# Substitutions in a nanobody directed at a DUF1203 protein

The surface covered by this nanobody lay on a DUF1203 domain-containing protein from Pseudomonadota. It took in strands from both ends of the target chain and the loops beside them, where acidic side chains sat among nonpolar ones.

Target sequence: MTYRINGLAPDPFLKFYGLSDAALAESGVIRYEVETCPGFPDRIGMKDIAPGENALLLNYEHLPVSSPYRSCHAIFVQEGADRAYDRVGVVPEVMTRRAIALRGVDERGFIVDADIAQGNEIEPLIHRLFENSAVDYIHAHHAHNAKHGCFSGLIERV

Starting nanobody (VHH): QVQLVESGGGSVQAGGSLRLSCAASGNIDSIKAVGWFRQAPGKEREGVAALRTRIGYTYYADSVKGRFTVSLDNAKNTVYLQMNSLKPEDTALYYCAAMGPGKNSPYFKPEQYAYWGQGTQVTVSA

The two are predicted to dock like this:
């Protein structure tokens, strides 16, 4: 069994690119000029944003299900990102360098299994969650990003 | 039942752009994903792009990454395929298809899709 990991499509964020700080604030969006790396994980390209680039901090409905698990939270996206991360059988470094909660979501939108992993334990946990046939996809979440953007990405069977 | 109607096909010179539309009607709440497929004469139908309708994730065949973009207009129940930098190799009959519950990836296998449109022709001249 193989898995695929995806970042967010850039489309919902394009309207924010190039706006003034005041215009962004009208939508509740904050621009940060990145000074250190790692520290600003982009949810579109699934990489830590480089120093000198801009990160947008915004509220995003990262688990848009009709169940009680529906969730919004702050996330970072790289200003100007135009291509979503999309890789088969590879866990991106933004996930491996951090503790990640993996949550198996069924077709009703309920979280039916979950655990936390780090580093080389992430891939075995993906395989274990997908042994449960009720799991439609895995919703990945940074376990330790208490201040900014906990959502990490989507994982699916291939 | 779900019904799908494609539109927007036509003829264009290489390097040009087209936008295909796939309007969905009927029991649209049952749609888990929409896929775009294409079939050139004498070739097998192949997946091009797909979208998970509720969670917004998009998928592309390697041959179209960076050139094609799939999107959804929820208000119109319409999925779009924006095709840029078109090549003669993109000439085909393009179909949209809808995946129901109980199916999983891969998104580019036609047998995963229960509902199909009639297709719209795209012709790209050199």

Residues are numbered sequentially along each chain, not by an antibody convention. All structures and changes in binding came from a model's predictions, and none was measured at the bench.

In the starting complex, binder K32 in CDR1 formed salt bridges with target E107 and D136, and binder R52 in CDR2 did so with D136 and E156. Further along CDR2, I55, Y57 and Y59 lay against the target, while CDR3 supplied hydrogen bonds through G102, S105 and Y107. Each mutant carried substitutions in the binder and was compared with its parent, the best design up to that point.

## 1. R52N/I55F

Computed binding went down with R52N/I55F, and the starting design remained the parent. R52 had paired with target D136 and E156, and I55 had rested against target P64, Y137 and L154. The mutant could not be placed reliably, so its contacts were unknown. Losing the positive charge or crowding the nonpolar patch could each have been responsible.

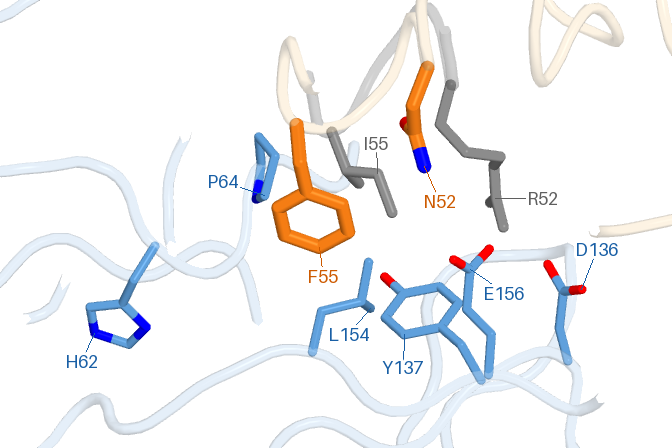
I55F and R52N near target P64, D136, Y137, L154 and E156, with old side chains gray, new ones orange and target residues blue. In every panel, a dashed line is a polar contact in that particular model; some don't hold up in repeat predictions, and the text doesn't count them.

## 2. Y59W/P106M

The Y59W/P106M mutant was far more likely to bind, by the model, and became the parent. Y59 had touched target R4 and N6 and hydrogen-bonded to E156, whereas W59 kept only the N6 contact. In CDR3, P106 had made no lasting contact, but M106 reached target V158.

Binder N104 also settled against V158, and S105 gained contact with target E156 and a backbone hydrogen bond to R4, although K32 lost its bridge to E107. Replacing the rigid proline may have let CDR3 fit the target's last strand, but neither substitution was tested alone.

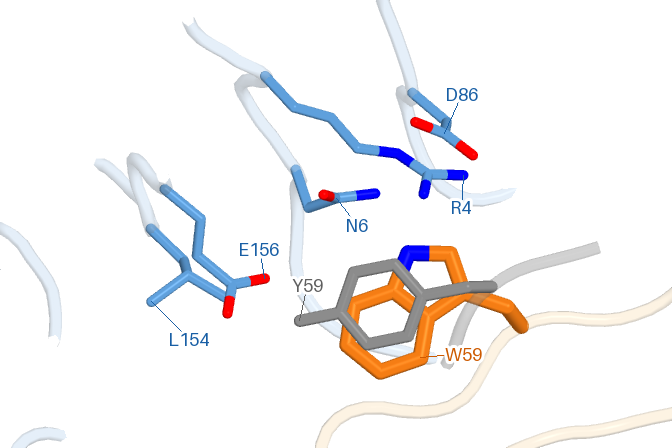
Y59W beside target R4, N6 and E156.

## 3. T58R/S105A

With T58R/S105A, computed binding went up, and both substitutions were carried forward. In CDR2, T58 had only grazed target A9. The longer, positively charged R58 lay against A9 and formed a salt bridge with target D11, to which the binder's framework residue Y60 gained a hydrogen bond.

A105 gave up the serine's side-chain hydrogen bond to target R157, yet kept its backbone bonds to R4 and R157 and its packing with E156. The new hold on D11 plausibly outweighed any cost of removing the hydroxyl.

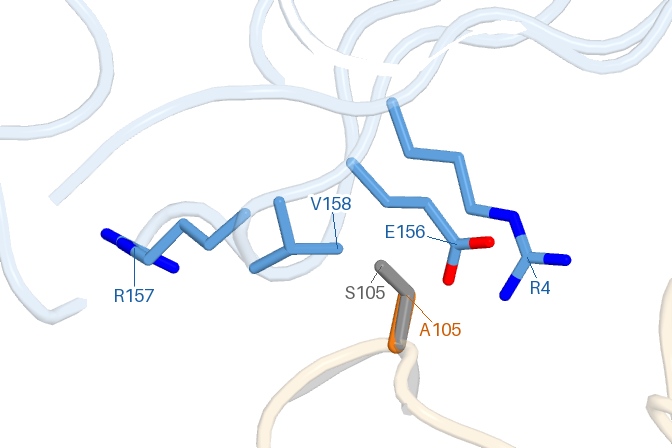
S105A among target R4, E156, R157 and V158.

## 4. R54N/I55V

R54N/I55V sent computed binding sharply down and was not retained. R54 had brushed target P64 and E107, while N54 brushed only P64. Valine, one carbon smaller than isoleucine, still met target Y137 but no longer reached P64 or L154. Binder P101 also lost contact with target E107. Poorer filling of the nonpolar patch was a likely cost, and new contacts from binder R52 and Y57 did not compensate.

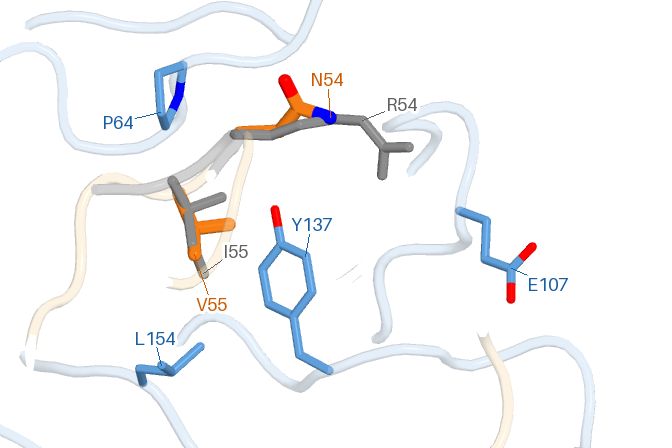
I55V and R54N with target P64, E107, Y137 and L154.

## 5. R54F/R58L/W59A/A105T

The model judged R54F/R58L/W59A/A105T much less likely to bind, so the parent stood. No dependable complex emerged. Leucine could not reproduce the salt bridge from R58 to target D11, alanine lacked the ring that had covered target N6, and the branched threonine may have crowded the backbone pairing with target R157. These effects could not be separated from each other or from R54F.

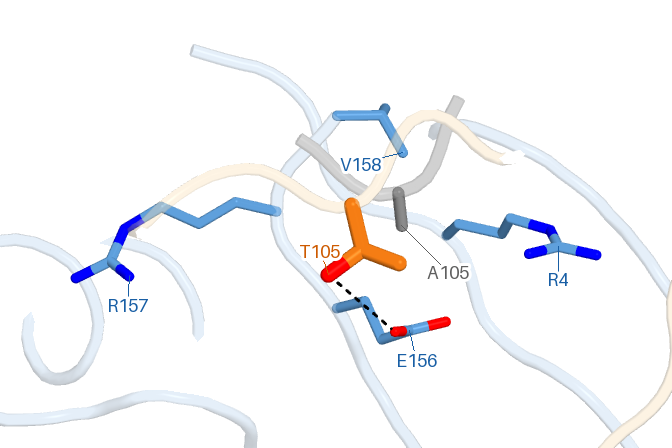
A105T next to target R4, E156, R157 and V158.

## 6. R52P/I55Q/G102A/N104H

Combining R52P/I55Q/G102A/N104H lowered computed binding greatly, and the mutant was set aside. Its position on the target was uncertain, leaving only the parent's contacts to reason from. Proline removed the charge facing target D136 and E156, and glutamine brought a polar amide to the P64, Y137 and L154 patch. The CDR3 substitutions may also have disturbed the G102 backbone bond to target E107 and the N104 contact with target V158.

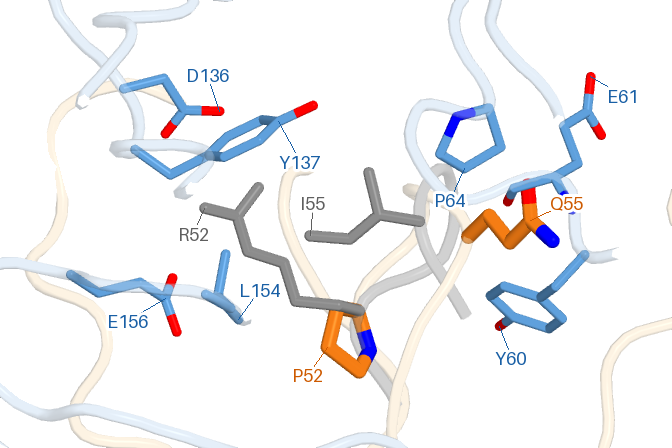
I55Q and R52P, laid onto the parent's pose, near target P64, D136, Y137, L154 and E156.

## 7. K32R/Y57G

K32R/Y57G left the nanobody far less likely to bind, by the model, and was dropped. R32 kept the salt bridge to target D136 and added another to E156. However, Y57 had spread across target N6, G7, L8 and L154, and glycine held none of them. Binder Y107 also ceased to pack against E156. Losing the aromatic ring probably cost more than the added ion pair could return.

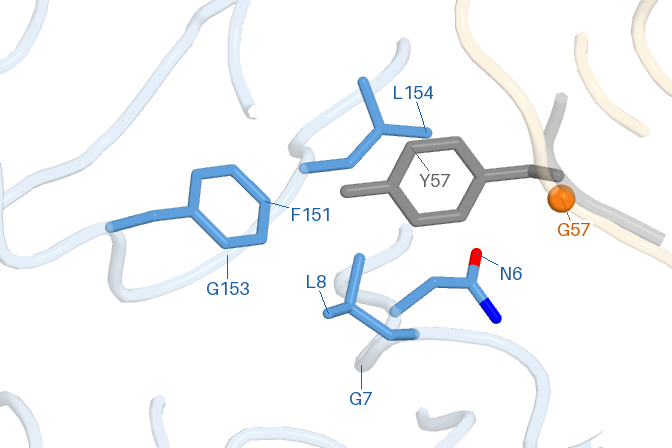
Y57G facing target N6, G7, L8 and L154.

## 8. Y57P/Y107Q

For Y57P/Y107Q, computed binding fell steeply, and the parent was kept. The model found no convincing placement. Proline could hardly cover the surface that Y57 had occupied, and glutamine replaced a tyrosine that had both leaned on and hydrogen-bonded to target E156. The result was consistent with a need for either ring, or for both.

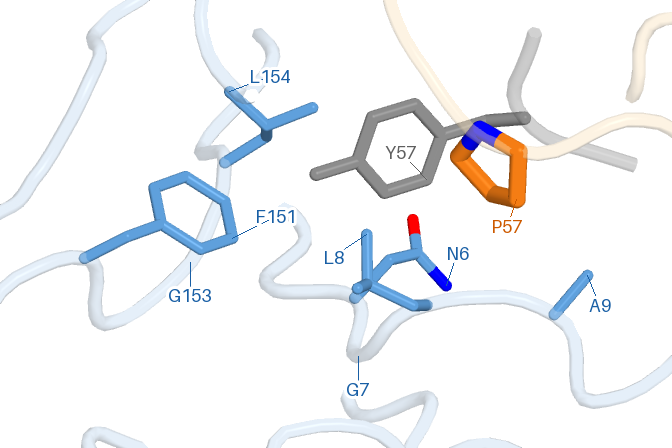
Y57P alongside target N6, G7, L8, A9 and L154.

## 9. R58T/W59Y/A105S/M106L

The R58T/W59Y/A105S/M106L mutant was predicted to be much less likely to bind and went no further. Positions 58, 59 and 105 had returned to their starting residues. Y59 and S105 recovered their hydrogen bonds to target E156 and R157, respectively, and L106 met target V158 as methionine had. T58, however, only skimmed target N6 and A9, and the links from binder positions 58 and 60 to target D11 disappeared. This suggested that holding D11 mattered more than the restored hydrogen bonds.

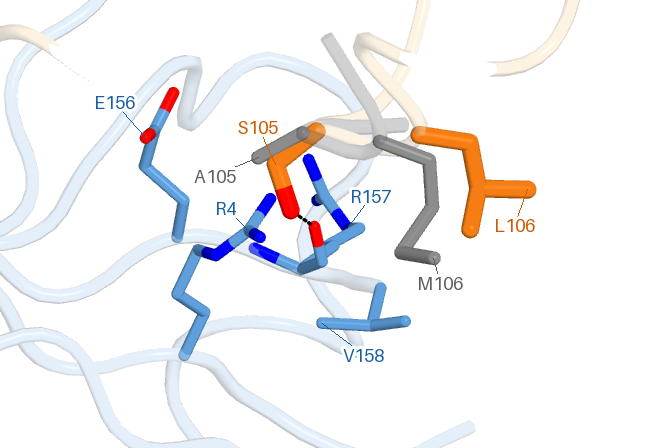
A105S and M106L by target R4, E156, R157 and V158.

## 10. I55F/P101N

After I55F/P101N, computed binding went down, and neither substitution was kept. F55 touched target P64 and Y137 but lost L154, while N101 preserved the proline's contact with target E107. Nearby, binder R54 came to rest on P64 and G56 gained backbone hydrogen bonds to target A9 and target Y60, but R52 lost its salt bridge with D136. The larger ring may have shifted CDR2 at the expense of more useful contacts.

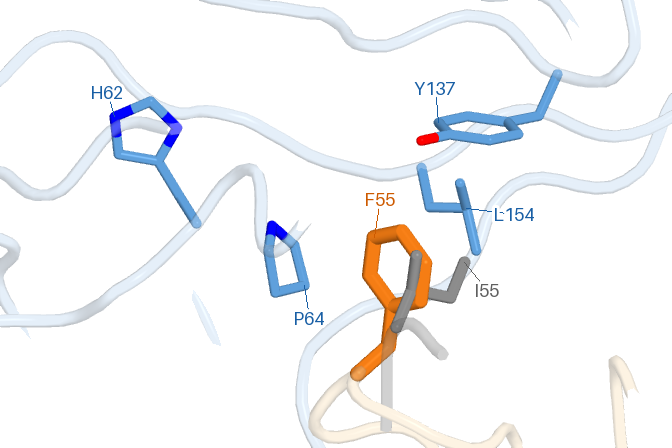
I55F amid target H62, P64, Y137 and L154.

## 11. I28T/D29S/P101F/N104I

I28T/D29S/P101F/N104I made the nanobody more likely to bind, by the model, and this mutant became the parent. P101 had touched only target E107, whereas F101 extended to D136 as well. I104 kept the contact with target V158, now offering a nonpolar side chain better matched to valine. Binder R54 gained a hydrogen bond to the backbone of E107. Positions 28 and 29 in CDR1 made no consistent contact before or after, so the CDR3 pair was the likelier source of the gain.

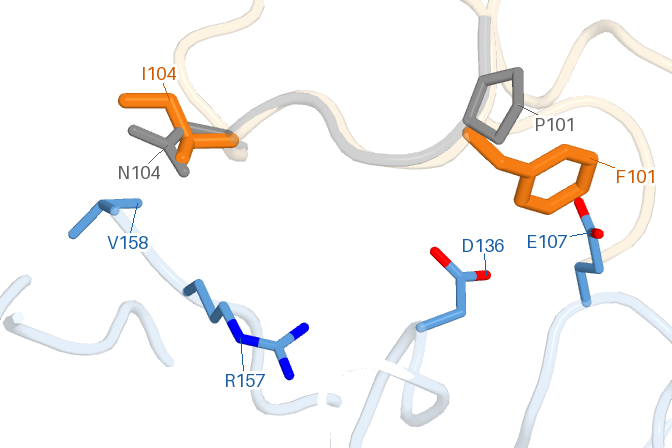
N104I and P101F with target E107, D136, R157 and V158.

## 12. F101Y/Y107I

F101Y/Y107I produced a large drop in computed binding and was discarded. No trustworthy structure was available to explain it. Isoleucine could not supply the hydrogen bond from Y107 to target E156, and the added hydroxyl at position 101 may have fitted poorly beside target E107 and D136.

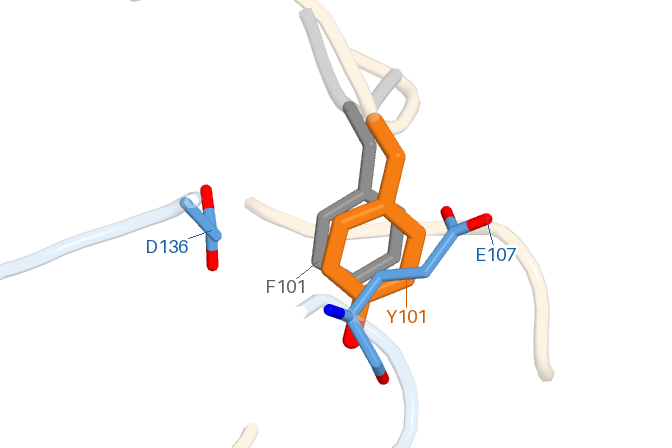
F101Y, laid onto the parent's pose, beside target E107 and D136.

## 13. R54E/W59S

By the model, R54E/W59S was far less likely to bind, leaving the parent unchanged. E54 touched target V65 in place of bonding to the E107 backbone. S59 exchanged packing against target N6 for a hydrogen bond to R4, which binder Y107 now also touched. Meanwhile, R58 lost its salt bridge with target D11. That loss, the missing ring and a negative charge near an acidic loop could all have contributed.

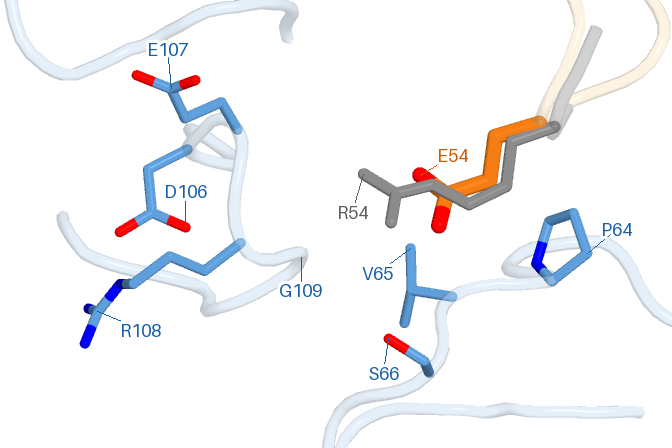
R54E near target P64, V65, D106 and E107.

## 14. R54E/I55L/R58W/Y107F

Computed binding went far down for R54E/I55L/R58W/Y107F, which was not taken forward. The mutant's placement was too uncertain to assign contacts. Tryptophan lacked the charge that had paired with target D11, and phenylalanine lacked the hydroxyl suited to target E156. Glutamate may have been repelled by target E107, and leucine altered the shape offered to the nonpolar patch.

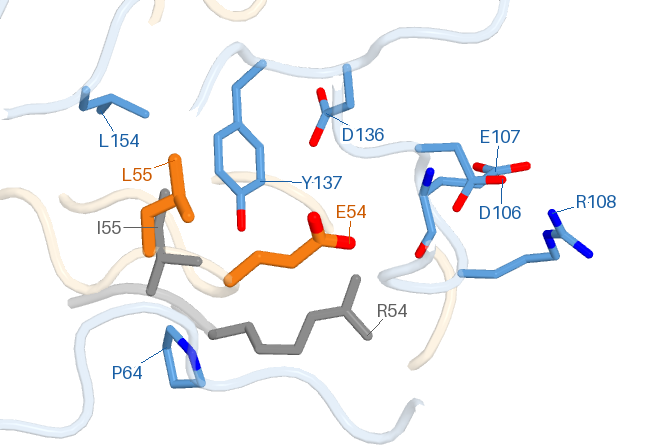
I55L and R54E, laid onto the parent's pose, with target P64, E107, Y137 and L154.

## 15. G56F/A105I

With G56F/A105I, binding became much less likely in the model, and the parent was retained. G56 had only just reached target A9, and A105 had sat close against target R4, E156 and R157. The mutant gave no reliable complex, but bulky side chains at these positions could have distorted CDR2 or pushed the paired backbones apart.

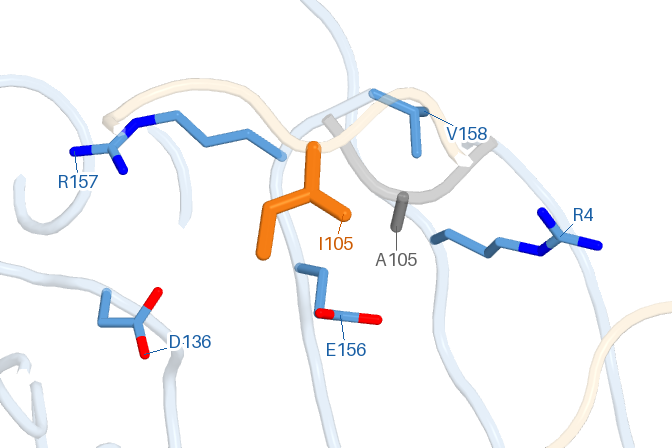
A105I among target R4, E156, R157 and V158.

## The final design and what the target favored

Mutant 11 was the best design overall. It carried I28T/D29S/T58R/Y59W/P101F/N104I/S105A/P106M, had a confidently predicted interface and was far more likely to bind, by the model, than the starting nanobody.

Final sequence: QVQLVESGGGSVQAGGSLRLSCAASGNTSSIKAVGWFRQAPGKEREGVAALRTRIGYRWYADSVKGRFTVSLDNAKNTVYLQMNSLKPEDTALYYCAAMGFGKIAMYFKPEQYAYWGQGTQVTVSA

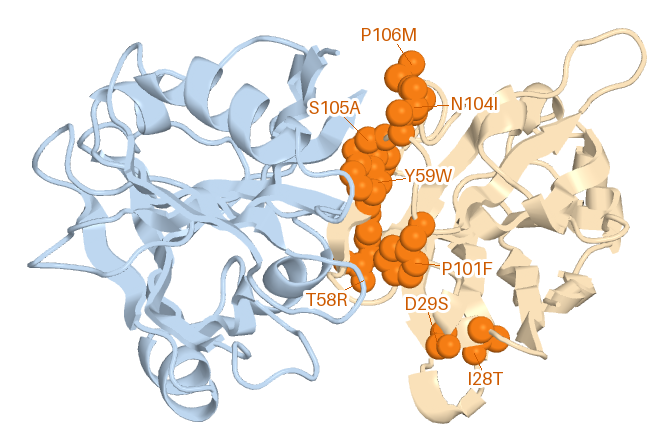
The whole final complex, with the target pale blue, the binder pale orange and the side chains that differ from the start as orange spheres.

Because substitutions always came in groups, the preferences of single positions remained inferences. The predictions favored positive binder residues opposite the target's acids: K32 at D136, R52 at D136 and E156, R54 by the E107 backbone, and R58 at D11, supported by binder Y60. They also favored close packing by CDR2, with isoleucine at 55 spanning target P64, Y137 and L154, and aromatic rings at 57 and 59 around target N6.

In CDR3, the preferred arrangement had phenylalanine at 101, nonpolar side chains at 104 and 106 against target V158, a small residue at 105 pairing with the backbone of target R157, and tyrosine at 107 bonded to target E156. The predictions argued against removing the CDR2 arginines, placing an acid at 54, reshaping the side chain at 55, replacing the tyrosines at 57 and 107, shrinking 59, or adding bulk at 56 and 105.